Side-chain substitutions in a minibinder against a DUF6455 protein

The target was a DUF6455 domain-containing protein from Phyllobacteriaceae.

Target sequence: MGYFKLLDRISNRADLMERMMRKLGVREAVTQMPDAPSVMRNATIRCVSCSHSKECASWLDAATAPAHAPGYCRNRELFEFVADA

Starting binder sequence: DSKRLKRQIRFLRKMRKLTKKVKKYGLKDPEAQKEFIRLIYELIDIYESNGKDELAKMTKKILKKAQEDDEKLKKMMKVFIFIFKMFGMDLLQ

All structures and effects on binding described here were computed, not measured.

1. Looked at M58->R + K75->R + F82->W. Predicted call: reduced binding. In the starting binder, M58 rested on target Y3, K75 lay against target L7 and formed a salt bridge with D8, and F82 sat among target I10, A14 and T44. The variant could not be placed reliably. Tryptophan may have been too bulky at 82, but no substitution was isolated. The starting design remained the incumbent.

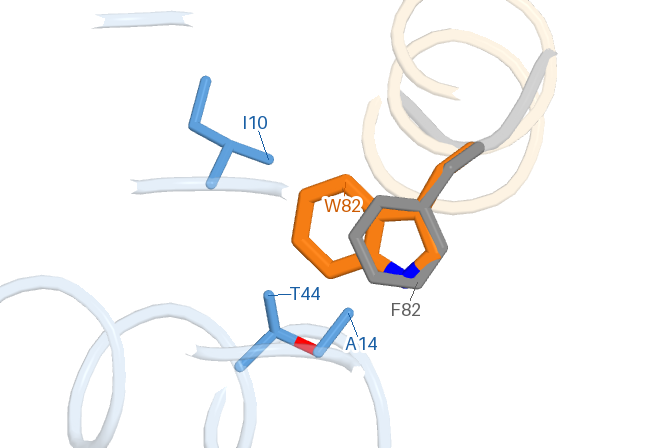
F82->W overlaid on the earlier pose near target I10, A14 and T44, with the old side chain gray, the new one orange and target residues blue. In every panel, a dashed line is a polar contact in that particular model; only those that persist from model to model count as bonds in the text.

2. The K65->E variant was predicted to gain affinity for the target. Lysine and glutamate at this site on binder helix 3 both leaned on target F4, so the contacts did not explain the gain. Reversing the charge may have improved the local electrostatics while preserving some aliphatic surface against the ring. E65 was carried forward.

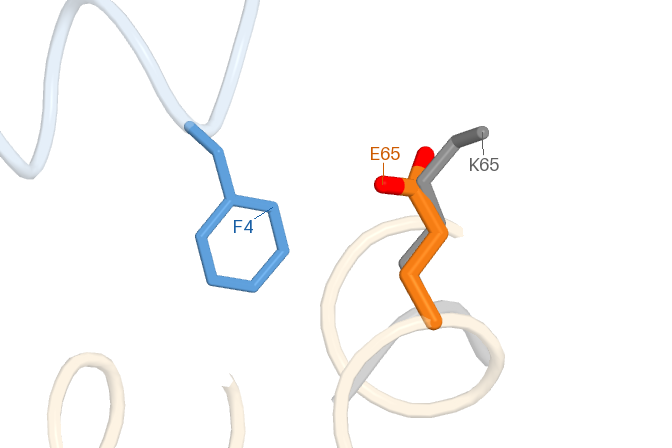
K65->E beside target F4.

3. Re: V79->D + F82->K + F87->M, the modelled binding was far looser than the incumbent's. On binder helix 4, V79 had contacted target L7, I10 and S11, F82 had covered target I10, A14 and T44, and F87 had met target R41 and I45. No dependable complex emerged. Burying charges against a largely nonpolar surface was a likely cost, although losing the ring at 87 could also have mattered. The set was dropped.

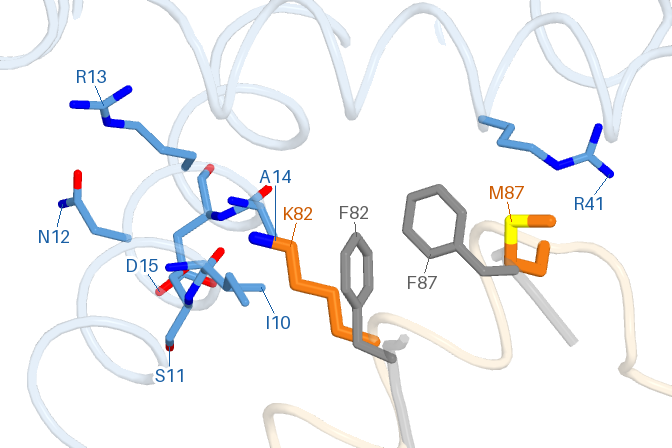
F87->M and F82->K overlaid on the earlier pose, with target residues including I10, A14, D15 and R41.

4. Looked at K72->I. Predicted call: greatly reduced binding. K72, on binder helix 4, had lain against target F4, and with isoleucine the binder had no well-defined position on the target. A long, flexible lysine can drape its methylene groups over a ring and leave its charge in water, which a shorter, branched residue perhaps could not imitate. K72 stayed.

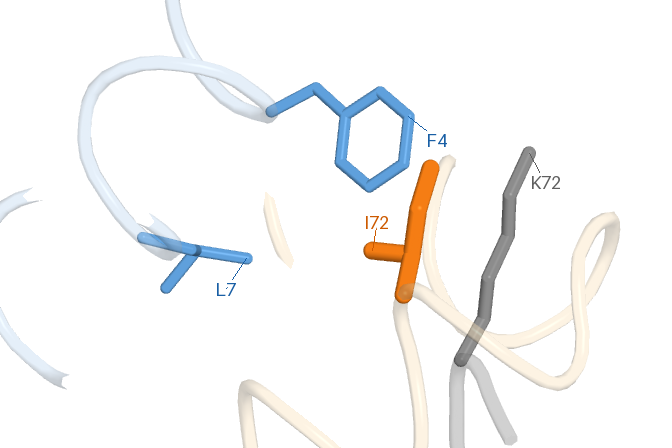
K72->I near target F4 and L7.

5. The M86->V variant was expected to gain affinity. This helix 4 position switched partners from target M40 to R41, and the neighbouring binder residue F87 picked up target T44. Compact, nonpolar valine may have suited the aliphatic stem of the arginine and let the adjacent ring settle more fully. V86 joined E65 in the incumbent.

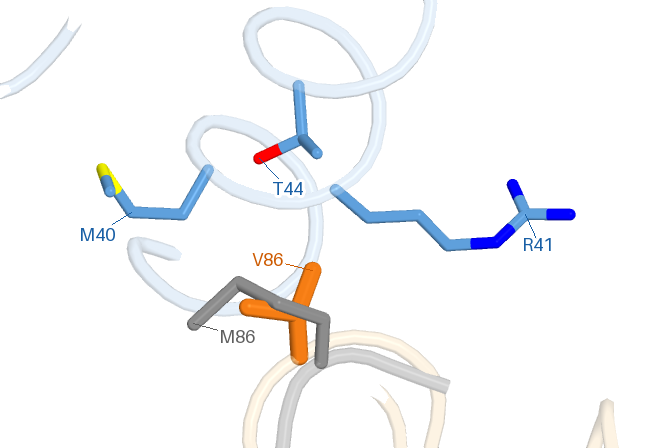
M86->V with target M40, R41 and T44.

6. Re: M58->E + A66->S + F87->Y, the prediction was much looser binding. Binder M58 had contacted target Y3, A66 had grazed target F4, and F87 had spanned target R41, T44 and I45. The variant's placement was too uncertain to give new contacts. Each substitution added polarity at a nonpolar side chain, plausibly making burial more costly, but their effects could not be separated. None was kept.

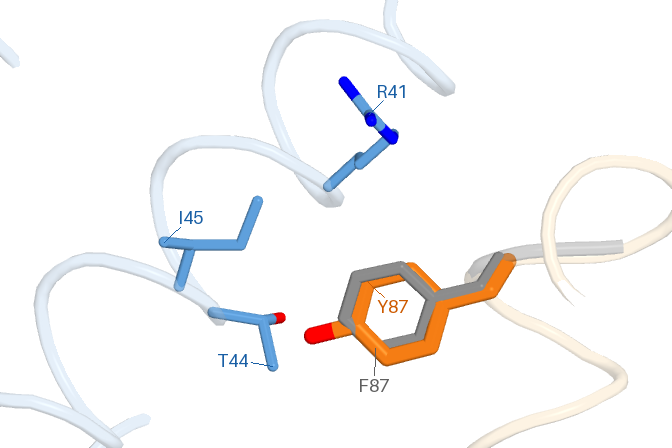
F87->Y overlaid on the earlier pose beside target R41, T44 and I45.

7. Looked at V86->Q. Predicted call: reduced binding. Where the binder's valine had sat against target R41, glutamine only brushed target M40, R41 and T44. Together with the methionine result, this suggested that a short nonpolar side chain fitted here better than a long, flexible one. V86 was retained.

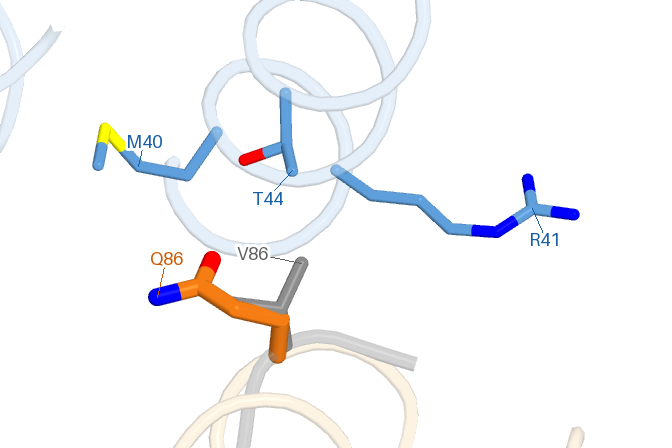
V86->Q with target M40, R41 and T44.

8. The K75->L variant gained predicted affinity. On binder helix 4, lysine's salt bridge to target D8 gave way to leucine packing against target L7 and D8, and binder K78 acquired a hydrogen bond to target S11. Exposed salt bridges often contribute little because water competes for both charges, so the new packing and hydrogen bond probably outweighed the loss. L75 entered the incumbent.

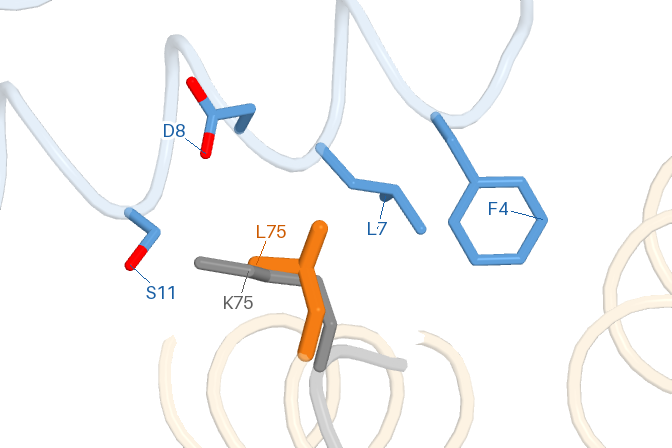
K75->L among target F4, L7, D8 and S11.

9. Re: I62->Y, the computed binding was far looser. I62, on binder helix 3, had nestled against target Y3 and F4. Tyrosine kept those partners, reached target L7 and hydrogen-bonded to the backbone of Y3. Binder K61 also gained a hydrogen bond to target Y3, and binder M76 met target L7. These added contacts did not account for the result; crowding or the cost of burying a hydroxyl might have. I62 stayed.

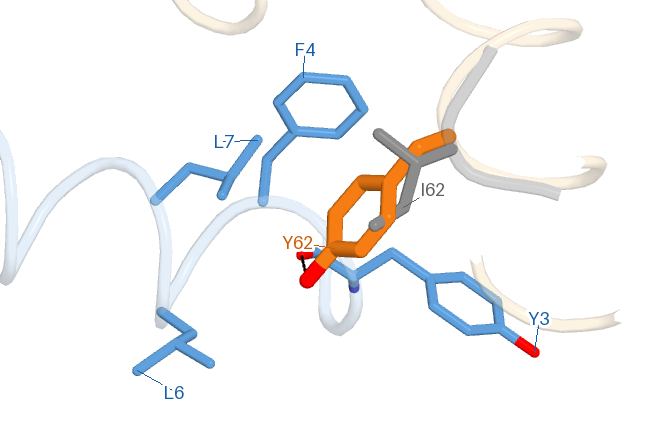
I62->Y near target Y3, F4, L6 and L7.

10. Looked at K61->D. Predicted call: essentially no change in binding. The helix 3 lysine had rested on target Y3, whereas the shorter aspartate only skimmed it, and binder F80 lost its contact with target L7. Tolerance of both shortening and charge reversal suggested that position 61 contributed little. The incumbent kept K61.

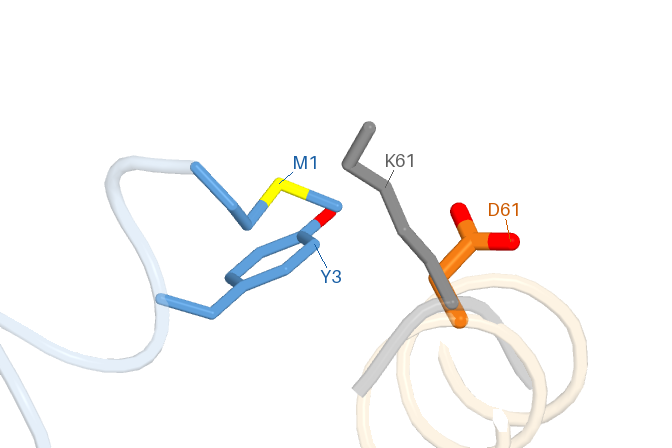
K61->D beside target M1 and Y3.

11. The E65->M + K72->L + V86->E variant was predicted to lose a great deal of affinity. Binder E65 and K72 had both contacted target F4, and V86 had met target R41. No trustworthy arrangement was found, so nothing showed E86 pairing with that arginine. The loss echoed the single substitutions K72->I and V86->Q, without identifying a culprit here. The incumbent stood.

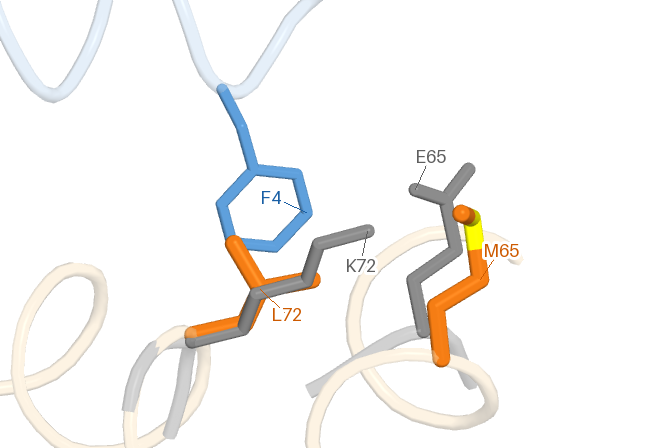
E65->M and K72->L overlaid on the earlier pose around target F4.

12. Re: M58->F + K72->F + F82->Y, much looser binding was predicted. Binder M58 and K72 had lain against target Y3 and F4 respectively, with F82 against target I10, A14 and T44. The variant's binding mode was unresolved. The new rings might have crowded the target's aromatics, or the hydroxyl at 82 might have lacked a partner. All three substitutions were discarded.

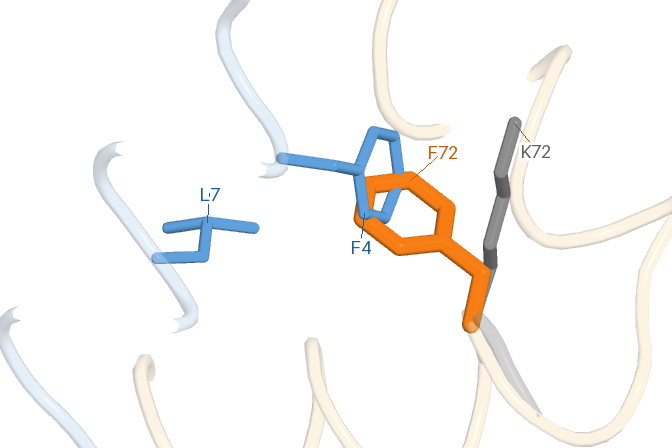
K72->F overlaid on the earlier pose near target F4 and L7.

13. Looked at L75->N. Predicted call: sharply reduced binding. The binder's leucine had covered target L7 and D8, and asparagine yielded no reliable complex. Short, polar and less comfortable in a helix, it probably offered neither leucine's packing nor lysine's salt bridge. L75 remained.

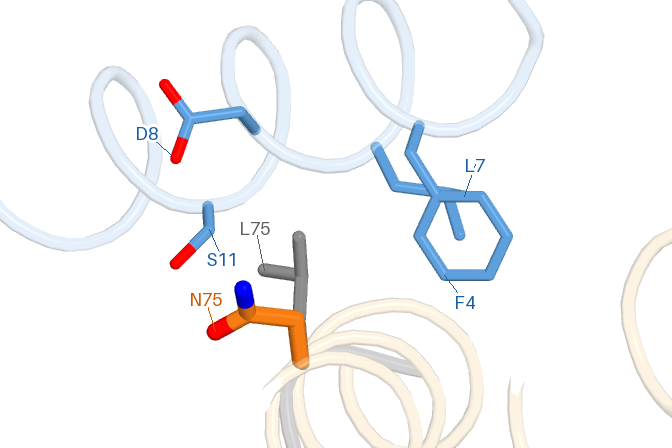
L75->N overlaid on the earlier pose with target F4, L7, D8 and S11.

14. The K61->W + E65->I + A66->F variant was expected to lose affinity heavily. Along binder helix 3, K61 had contacted target Y3, while E65 had leaned on target F4 and A66 had just reached it. The variant could not be positioned with any certainty. So much added bulk and branching may have overfilled the space around those rings, though no single substitution could be blamed. The incumbent was unchanged.

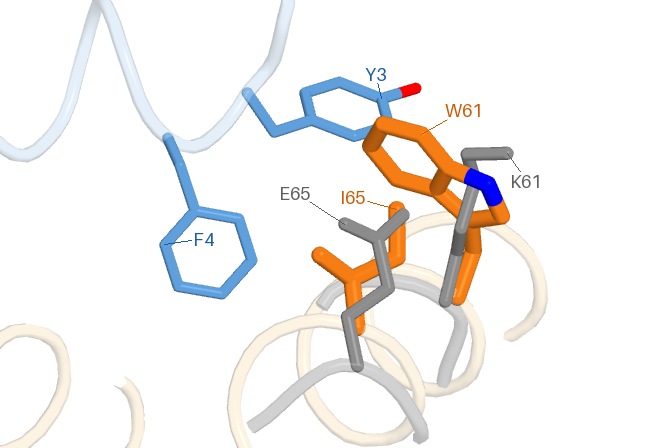
K61->W and E65->I overlaid on the earlier pose beside target Y3 and F4.

15. Re: M58->I + L73->F + I83->L, the modelled binding was tighter. On binder helix 3, I58 kept methionine's contact with target Y3. On helix 4, L83 settled against target I10, which isoleucine had only grazed, and position 73 had no consistent target contact before or after. Better packing at 83 was a plausible reason, but the credit belonged to the set. All three were carried forward.

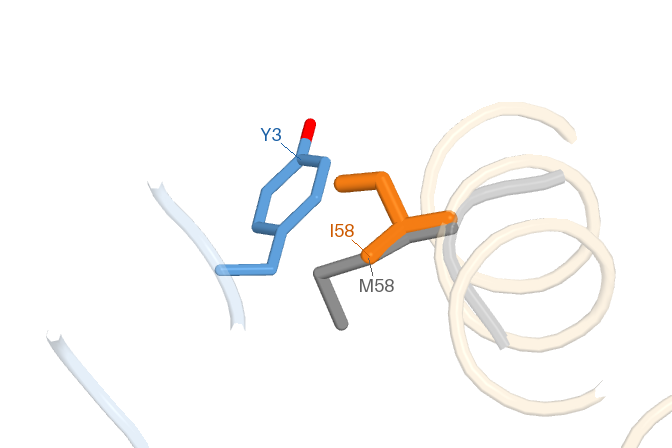
M58->I beside target Y3.

16. Looked at L75->K. Predicted call: reduced binding. Restoring the binder's lysine recovered the salt bridge to target D8 but gave up leucine's packing on target L7 and D8, along with the hydrogen bond from binder K78 to target S11. This mirrored variant 8 in a different background, supporting the inference that packing was worth more here than charge pairing. L75 was kept.

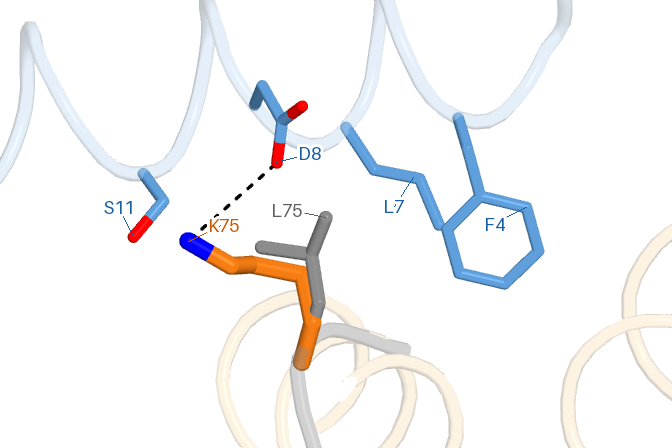
L75->K among target F4, L7, D8 and S11.

The best design overall was variant 15, carrying M58->I + K65->E + L73->F + K75->L + I83->L + M86->V. It had a confidently modelled interface and was predicted to bind far better than the start.

Final binder sequence: DSKRLKRQIRFLRKMRKLTKKVKKYGLKDPEAQKEFIRLIYELIDIYESNGKDELAKITKKILKEAQEDDEKFKLMMKVFIFLFKVFGMDLLQ

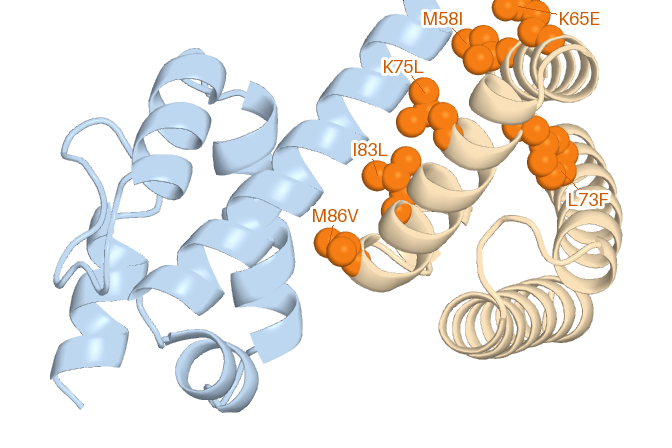
The whole final complex, with the target pale blue, the binder pale orange and side chains that differ from the start as orange spheres.

Against this target, the predictions favored a largely nonpolar face on binder helix 4: leucine at 75 against target L7 and D8, V79, F80 and L83 over target L7 and I10, compact valine at 86 against target R41, and phenylalanines at 82 and 87 covering target I10, A14, R41, T44 and I45. Positions 79, 82, 83 and 87 were changed only in combinations, and 80 never, so their preferences were less certain. Polar contacts completed this face, with binder K78 meeting target S11 and D15, and binder D90 pairing with target R41.

Around target Y3 and F4, the predictions favored medium-sized aliphatic residues at binder positions 58 and 62, glutamate at 65 and lysine at 72, while 61 tolerated either charge. They argued against adding aromatic bulk in that region, swapping binder K72 for a hydrophobic residue, and placing polar side chains at the nonpolar positions of helix 4.